# Reading an antibody interface with human FDXACB1

The starting design is an antibody Fv modelled against human ferredoxin-fold anticodon-binding domain-containing protein 1 (FDXACB1). It sits across a target loop, the adjoining helix and nearby strands.

Target sequence: LYPPCYVHDVSFWIDQKKGFDELEFHTVARAVSQDTIISIQFLSRFQHPKTQQVSLCYRLTYQTCDKALTQQQVASMQSQFRKEIQQHLYVIPR

Starting design: VH: QVQLVQSGAEVKKPGATVKISCKVSGYTFNDYYMHWVQQAPGKGLEWMGRVDPQDGKTKYDPKFQGRVTITADTSTDTAYMELSSLRSEDTAVYYCARDYYPEITTWHYFDYWGQGTLVTVSS VL: DIVMTQSPDSLAVSLGERATINCKSSQSVLYQPDNKNYLAWYQQKPGQPPKLLIYYASTRESGVPDRFSGSGSGTDFTLTISSLQAEDVAVYYCQQYWGHPTFGQGTKLEQL

Predicted complex (target, then binder):
């Protein structure tokens, strides 16, 4: 039997004057999930045609090799992750 | 025509504080991060921190353990770096360096550097 | 922190010959939102500040002679001087800017 795998996307508007620190994004993901996030995949960049605001979208894959994760545990990690990136990366989650 | 001009060399005793200035010309000061980089004798380059002149927000390397304060005065187009509780190992040349603000990134390369300021801390 | 390791620590090259300096990062410096390697090269002569040569791993800064070129991706990068001139004697540093800046330890280039 394979451990369950959970996929959640996160998208957010960046602060174009401050920019987006991808290293810090990975660091926050590692800290919040205690290395449960095994994959962070960049999906897209979107620029709003009227406002010129830029948003980014990443796909997070949660899995462990030796523990069962529940959907509720992953949802809690995802929720905390969204809060932490807003605080640390000057992003506005969508 | 971009210039970053730093204040002159300083000699300090251990435990003292030094404040180095970096006056800019030839560009809009508020539009670029200003960084400070340490180069100890015979050693390489070490990033100390940066300031955003628009709002005064900073980031520091933990190595300097709250001893560094980086500021910007937009009325004089001058950045400052203050290093307190000086130790003999703080003897180094200190550079200011400009970081361009690309649209989607927070870090960039340093396209212009000040001439450097030698700080000597004698034990 | 991303550790930048240069090799060799020093080298001596005859005028007109090729010089090659390597730089390795402890993790990828590819910035995914623009798909560029956030790697720069600097030249520093005695008593002078560093001078930017190359950014985005391979883009030459304005005013830098064509003999300087950068290559590589991900974690492995190279600065090449195709035909050494006397004025190229200096210390060379790589620097990543994918995260907060870190520099290689430097490579001293001397004339044979």
């Amino acid at each position: 039997l394979y451990p369950p795998c959970y996929v959640h996307d996160v998208s957010f508007w960046i602060d174009q004057k401050k920019g987006f620190d991808e290293l810090e994004f990975h660091t926050v993901a590692r800290a919040v999930s205690q290395d449960t996030i095994i994959s962070i995949q960049f999906l897209s960049r979107f620029q709003h045609p009227k406002t010129q605001q830029v948003s980014l979208c990443y796909r997070l894959t949660y899995q462990t090799c030796d523990k069962a994760l529940t959907q509720q545990q992953v949802a809690s990690m995802q929720s905390q992750f969204r809060k932490e990136i807003q605080q640390h990366l000057y992003v506005i989650p969508r | 025509q971009v210039q970053l001009v730093q204040s002159g060399a300083e000699v300090k005793k251990p435990g003292a504080t030094v404040k180095i200035s970096c006056k800019v010309s030839g560009y809009t000061f508020n539009d670029y991060y200003m960084h400070w980089v340490q180069q100890a004798p015979g050693k390489g380059l070490e990033w100390m921190g940066r300031v955003d002149p628009q709002d005064g927000k900073t980031k520091y390397d933990p190595k300097f353990q709250g001893r560094v304060t980086i500021t910007a005065d937009t009325s004089t187009d001058t950045a400052y770096m203050e290093l307190s509780s000086l130790r003999s190992e703080d003897t180094a040349v200190y550079y200011c360096a400009r970081d361009y603000y690309p649209e989607i990134t927070t870090w960039h390369y340093f396209d212009y550097w000040g001439q450097g300021t030698l700080v000597t801390v004698s034990s | 922190d991303i550790v930048m390791t240069q090799s060799p620590d020093s080298l001596a090259v005859s005028l007109g010959e090729r010089a090659t300096i390597n730089c390795k990062s402890s993790q990828s410096v590819l910035y995914q939102p623009d798909n560029k390697n956030y790697l720069a090269w600097y030249q520093q002569k005695p008593g002078q500040p560093p001078k930017l040569l190359i950014y985005y791993a391979s883009t030459r800064e304005s005013g830098v002679p064509d003999r300087f070129s950068g290559s590589g991706s991900g974690t492995d990068f190279t600065l090449t001087i195709s035909s050494l001139q006397a004025e190229d004697v200096a210390v060379y540093y790589c620097q990543q800017y994918w995260g907060h800046p870190t520099f290689g330890q430097g490579t001293k280039l001397e004339q044979l």

Residues are numbered sequentially along each chain. Heavy-chain Asp52 and Asp55 form salt bridges with target Lys18, while heavy-chain Ile104, Thr106 and Trp107 line the same target loop. Light-chain Tyr31 and Trp98 meet the helix at target Glu22, and light-chain Gln32 and Pro33 rest against target Phe42.

Every structure and binding outcome here is computed; nothing is measured. Each mutant is built from, and compared with, the incumbent, the best design so far.

## Heavy-chain Y33E/I104S

Heavy-chain Tyr33 grazes target Lys17 and Lys18. Heavy-chain Ile104 lies against target Ile14 and Arg45 and pairs backbones with Phe20. What happens when both become smaller and more polar?

Prediction: The mutant is far less likely to bind, by the model, and has no reliable placement. Lost hydrophobic packing is a plausible cause, though the two mutations cannot be separated.

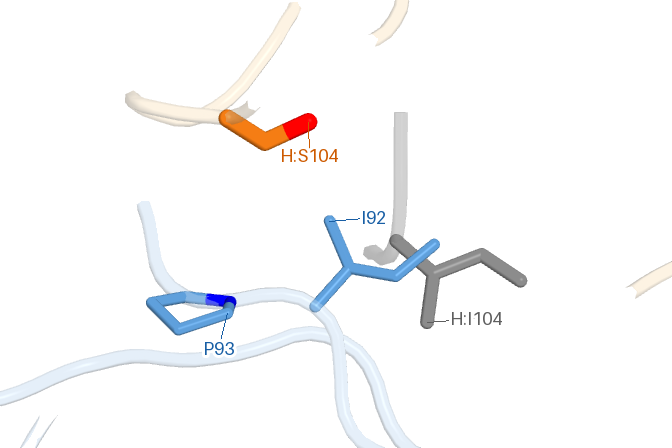
Heavy-chain I104S, with the old binder laid onto the new pose: old side chain gray, new one orange, and target Ile92 and Pro93 blue. The close-ups each come from a single predicted structure, whose polar contacts are dashed; some don't hold up in repeat predictions, and the text doesn't count them.

## Heavy-chain D55Q and light-chain W98R

Heavy-chain Asp55 pairs with target Lys18, while light-chain Trp98 hydrogen-bonds to target Glu22 and covers Leu23. Can a charge added on one chain offset a charge removed from the other?

Prediction: The pair is predicted to weaken binding, with some doubt. Light-chain Arg98 forms a salt bridge with target Glu22, but heavy-chain Gln55 only hydrogen-bonds to target Lys18, which also loses its bridge to heavy-chain Asp52. Those losses may outweigh the gain.

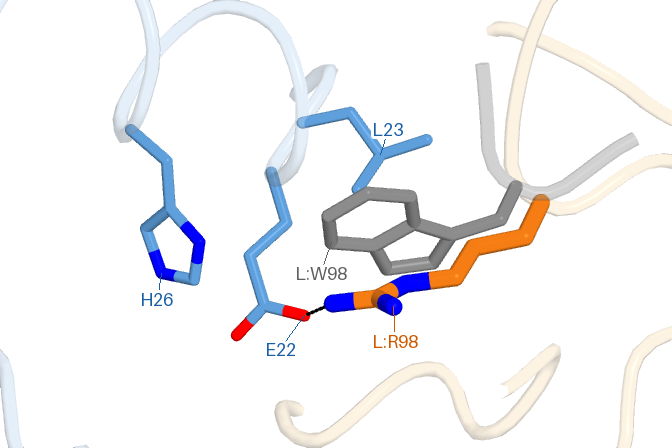
Light-chain W98R with target Glu22, Leu23 and His26.

## Heavy-chain Q54R/D55W and light-chain G99I

Heavy-chain Gln54 brushes target Lys17, heavy-chain Asp55 bridges to target Lys18, and light-chain Gly99 just reaches target Leu23. How do larger side chains fare here?

Prediction: Together they are predicted to impair binding severely, leaving no trustworthy pose. Adding positive charge and removing an acid beside two lysines may cause repulsion, and the bulk may crowd the interface.

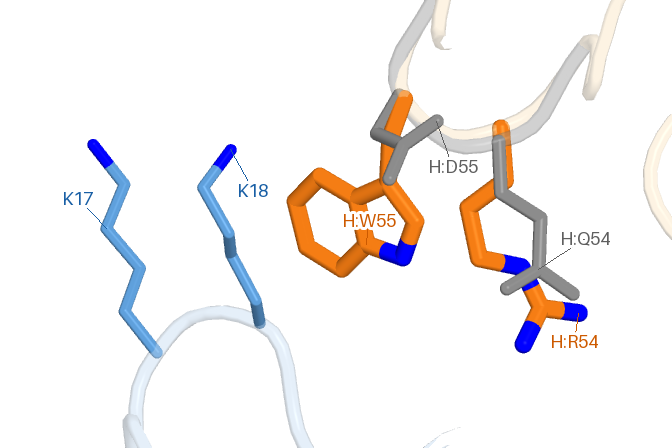
Heavy-chain Q54R/D55W with target Lys17 and Lys18, the old binder laid onto the new pose.

## Heavy-chain Q54E/T106Q and light-chain W98Y

Heavy-chain Gln54 scarcely meets target Lys17, and heavy-chain Thr106 hydrogen-bonds to the target's Lys18 backbone and touches Asp21. Light-chain Trp98 covers target Glu22 and Leu23. What follows from an acid, a longer polar side chain and a smaller ring?

Prediction: The combination is predicted to improve binding and becomes the incumbent. Heavy-chain Glu54 forms a salt bridge with target Lys17, heavy-chain Gln106 lies against target Gly19 and Asp21, and light-chain Tyr98 keeps tryptophan's contacts. Charge pairing plausibly helps, but no mutation is isolated.

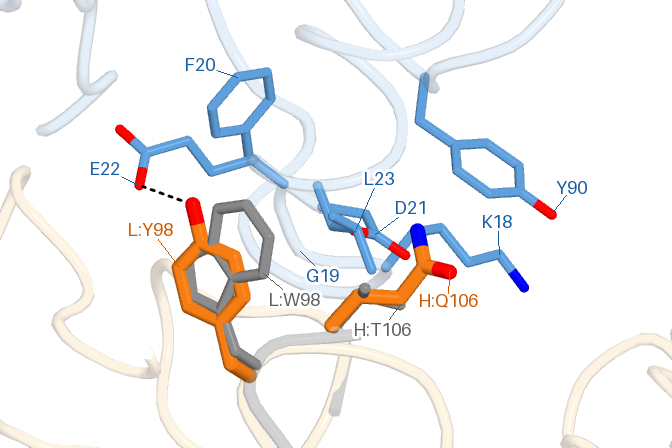
Heavy-chain T106Q and light-chain W98Y with target Lys18 through Leu23 and Tyr90.

## Heavy-chain Y33E/I104H and light-chain Y31H

Heavy-chain Tyr33 and light-chain Tyr31 hydrogen-bond to the target backbone at Lys18 and Phe20, respectively. Heavy-chain Ile104 nestles against target Ile14, Arg45 and Val54. Can glutamate and two histidines take their places?

Prediction: This mutant is predicted to destabilize the complex slightly. Both tyrosine hydrogen bonds disappear, and heavy-chain His104 touches target Gln16 instead of the strands. Its backbone bond to target Phe20 survives, perhaps limiting the cost.

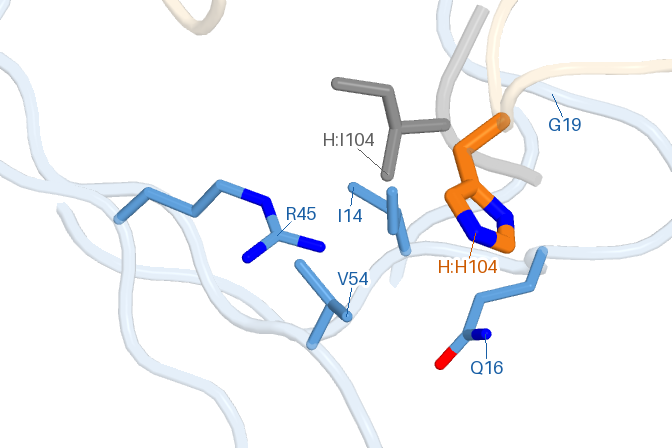
Heavy-chain I104H with target Ile14, Gln16, Gly19, Arg45 and Val54.

## Heavy-chain Q106A and light-chain Y98W

Heavy-chain Gln106 rests on target Gly19 and Asp21, and light-chain Tyr98 engages target Glu22 and Leu23. What if the first is trimmed and the second returns to tryptophan?

Prediction: Binding is predicted to weaken sharply, and no dependable arrangement emerges. Alanine may be too short to cover the target loop, although tryptophan could share the blame.

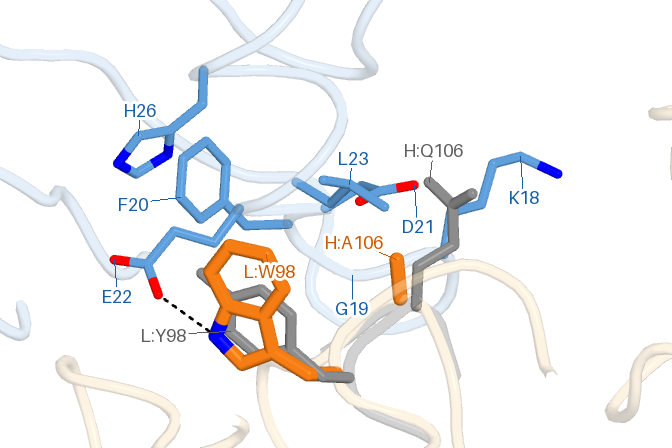
Heavy-chain Q106A and light-chain Y98W with target Lys18 through Leu23 and His26.

## Heavy-chain E54Q and light-chain Y98W

Heavy-chain Glu54 pairs with target Lys17, and light-chain Tyr98 hydrogen-bonds to target Glu22. What does restoring both starting residues do?

Prediction: By the model, the mutant is much less likely to bind, and its position is uncertain. It differs from the start only by heavy-chain T106Q, so that mutation alone seems insufficient for the earlier gain. The acid, the tyrosine or both appear to matter.

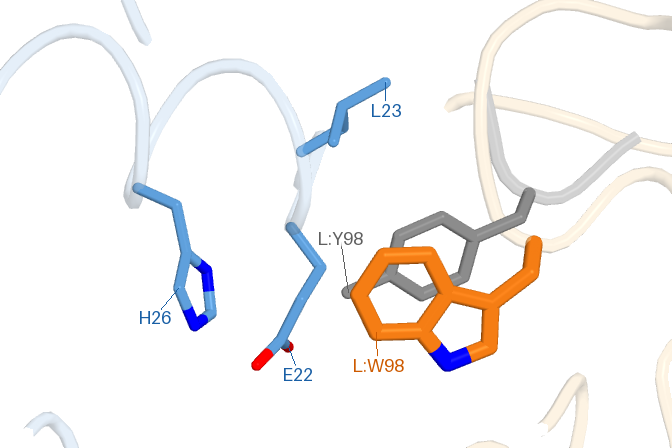
Light-chain Y98W with target Glu22, Leu23 and His26.

## Light-chain G99M

Light-chain Gly99 makes only glancing contact with target Leu23. How does a flexible, hydrophobic methionine do in its place?

Prediction: This single mutation is predicted to destabilize the complex greatly, with no credible pose to inspect. The loop may need glycine's small size or backbone freedom, which would also fit the earlier mutant carrying isoleucine here.

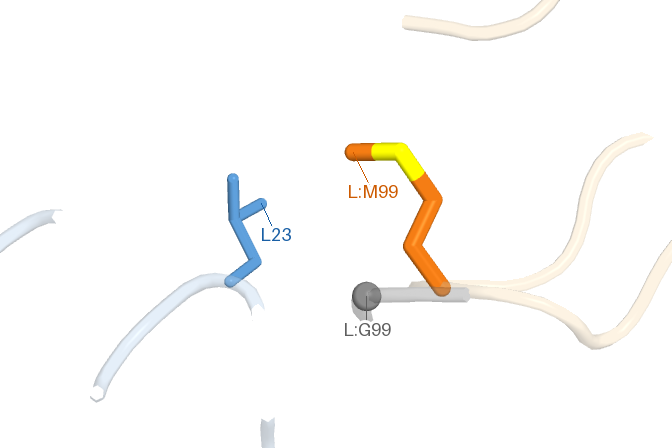
Light-chain G99M with target Leu23.

## Heavy-chain K57E/E103D/T105S

These heavy-chain residues only skim the target: Lys57 at target Tyr90, Glu103 at target Gln16, and Thr105 along target Lys18 to Phe20. What comes of reversing one charge and trimming two side chains?

Prediction: The trio is predicted to strengthen binding greatly and becomes the incumbent. Heavy-chain Glu57 forms a salt bridge with target Lys18 and a hydrogen bond with Tyr90. Heavy-chain Asp103 bridges to target Arg45, while heavy-chain Ser105 stays peripheral. Better charge matching is a likely reason, with the credit undivided.

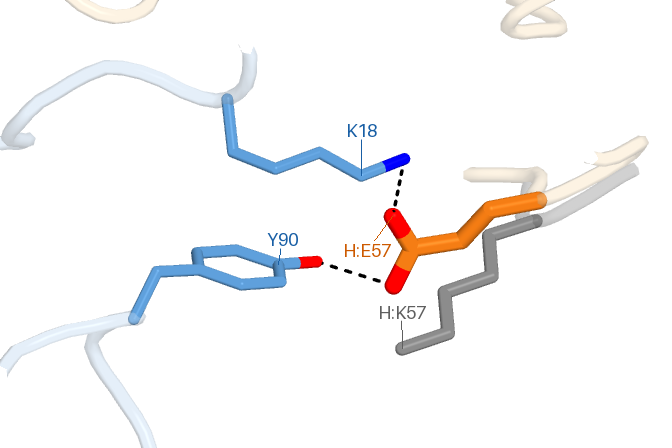
Heavy-chain K57E with target Lys18 and Tyr90.

## Heavy-chain D55S/D103E

Heavy-chain Asp55 and Asp103 pair with target Lys18 and Arg45, respectively. What if one acid is removed and the other lengthened?

Prediction: The change is predicted to impair binding heavily, and the model finds no convincing placement. Both salt bridges may suffer, since such pairs depend on geometry as well as charge.

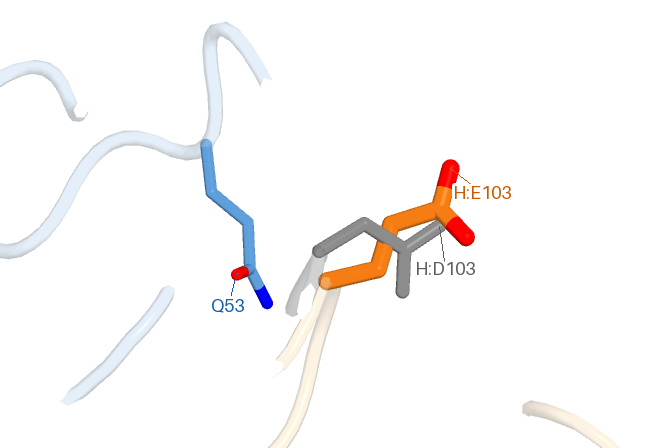
Heavy-chain D103E with target Gln53, the old binder laid onto the new pose.

## Heavy-chain N30D/H108R

The backbone of heavy-chain Asn30 hydrogen-bonds to target Lys17, whereas heavy-chain His108 has no lasting target contact. Do charges at these edges matter?

Prediction: The pair is predicted to stabilize the complex and is carried forward. Heavy-chain Asp30 keeps the backbone bond, and heavy-chain Arg108 hydrogen-bonds to the backbone of target Lys17. Arginine's reach or aspartate's charge could contribute.

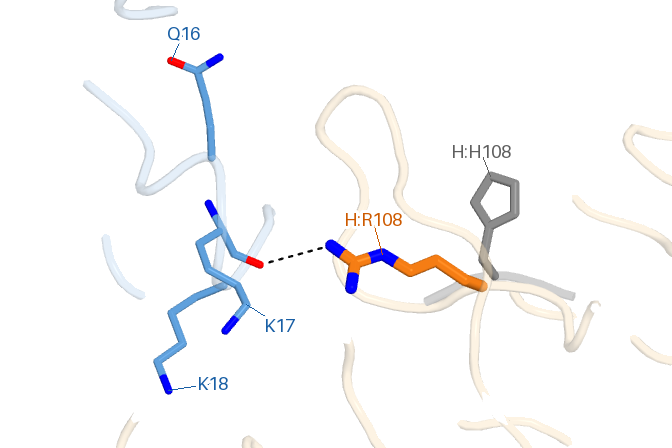
Heavy-chain H108R with target Gln16, Lys17 and Lys18.

## Light-chain Q32Y

Light-chain Gln32 leans on target Glu22 and Phe42, and its backbone hydrogen-bonds to that glutamate. What does an aromatic ring do here?

Prediction: Predicted binding is essentially unchanged, so the incumbent stays. Light-chain Tyr32 repeats glutamine's contacts, apparently adding little. Elsewhere, heavy-chain Asp103 loses its salt bridge and heavy-chain Ile104 some packing, without evident cost.

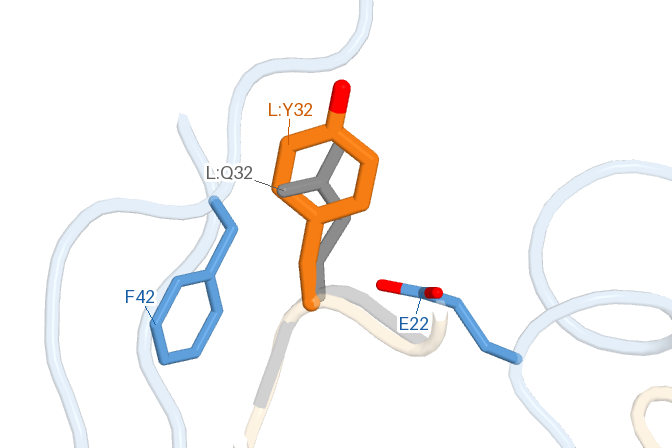
Light-chain Q32Y with target Glu22 and Phe42.

## Heavy-chain D30N

Heavy-chain Asp30 meets target Lys17 through a backbone hydrogen bond. What happens when asparagine returns?

Prediction: The mutant is about as likely to bind, by the model, and the incumbent keeps aspartate. The backbone bond persists, as suits a contact needing no particular side chain. This points to heavy-chain H108R for the earlier gain, yet arginine's hydrogen bond vanishes here, so the contacts leave that gain unexplained.

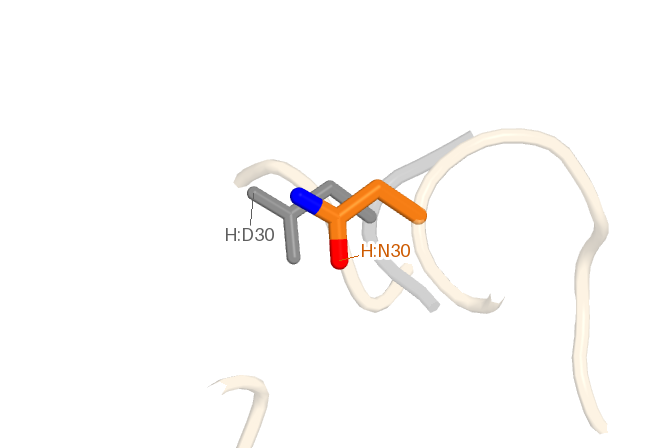
Heavy-chain D30N, with no target residue near enough to be drawn.

## Light-chain Q32H

Light-chain Gln32 still lies against target Glu22 and Phe42, hydrogen-bonding through its backbone. How does histidine compare?

Prediction: Histidine is predicted to improve binding slightly and joins the incumbent. It retains those contacts and adds a side-chain hydrogen bond to target Glu22, which tyrosine lacks. That may explain its edge, even as heavy-chain Arg108 loses its hydrogen bond.

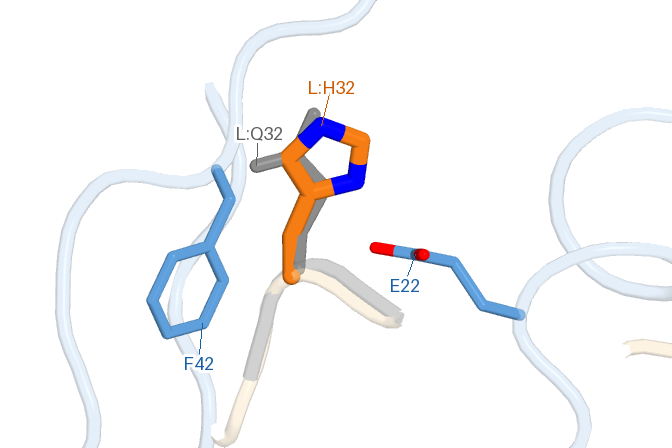
Light-chain Q32H with target Glu22 and Phe42.

## Heavy-chain Y33W/S105I

Heavy-chain Tyr33 hydrogen-bonds to the backbone of target Lys18, and heavy-chain Ser105 grazes target Gly19 and Phe20. What does more hydrophobic bulk bring?

Prediction: These mutations are predicted to weaken binding. Heavy-chain Trp33 rests against target Lys18 without the hydrogen bond, heavy-chain Arg50 brings positive charge near that lysine, and heavy-chain Asp103 loses its salt bridge. The bulk may disturb the polar network.

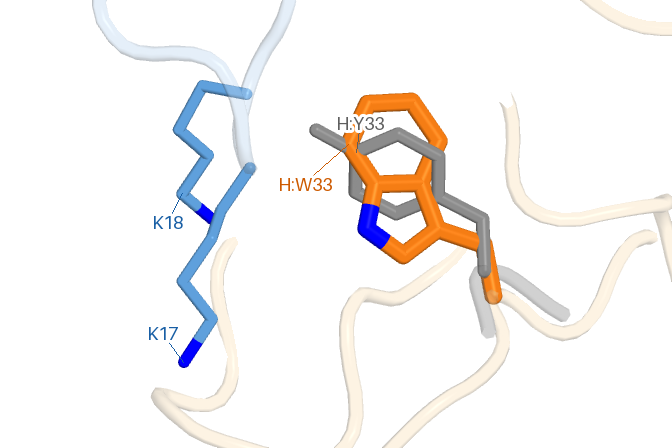
Heavy-chain Y33W with target Lys17 and Lys18.

## The resulting design and what the target wants

The best design carries heavy-chain N30D/Q54E/K57E/E103D/T105S/T106Q/H108R and light-chain Q32H/W98Y. Its interface is confidently modelled, and it is predicted to bind far better than the start.

Final design: VH: QVQLVQSGAEVKKPGATVKISCKVSGYTFDDYYMHWVQQAPGKGLEWMGRVDPEDGETKYDPKFQGRVTITADTSTDTAYMELSSLRSEDTAVYYCARDYYPDISQWRYFDYWGQGTLVTVSS VL: DIVMTQSPDSLAVSLGERATINCKSSQSVLYHPDNKNYLAWYQQKPGQPPKLLIYYASTRESGVPDRFSGSGSGTDFTLTISSLQAEDVAVYYCQQYYGHPTFGQGTKLEQL

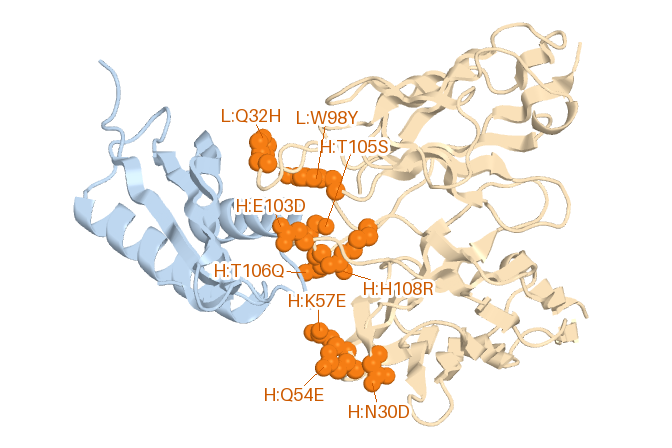
The whole final complex, target pale blue and binder pale orange, with side chains that differ from the start as orange spheres.

The predictions favor acids at heavy-chain positions 52, 54, 55 and 57 around target Lys17 and Lys18, and heavy-chain Asp103 facing target Arg45. They favor hydrophobic heavy-chain Ile104 against the strands, with heavy-chain Tyr33, Gln106 and Trp107 hydrogen-bonding along the target loop. At the helix, they favor rings that hydrogen-bond as well as pack: light-chain Tyr31, His32 and Tyr98 around target Glu22.

They disfavor stripping acids from the lysine patch, adding positive charge at heavy-chain position 54, shrinking heavy-chain positions 104 and 106, and enlarging heavy-chain positions 33 and 105, though these lessons come from combined mutations. The most direct warning concerns light-chain position 99, where the predictions favor keeping glycine and avoiding bulk.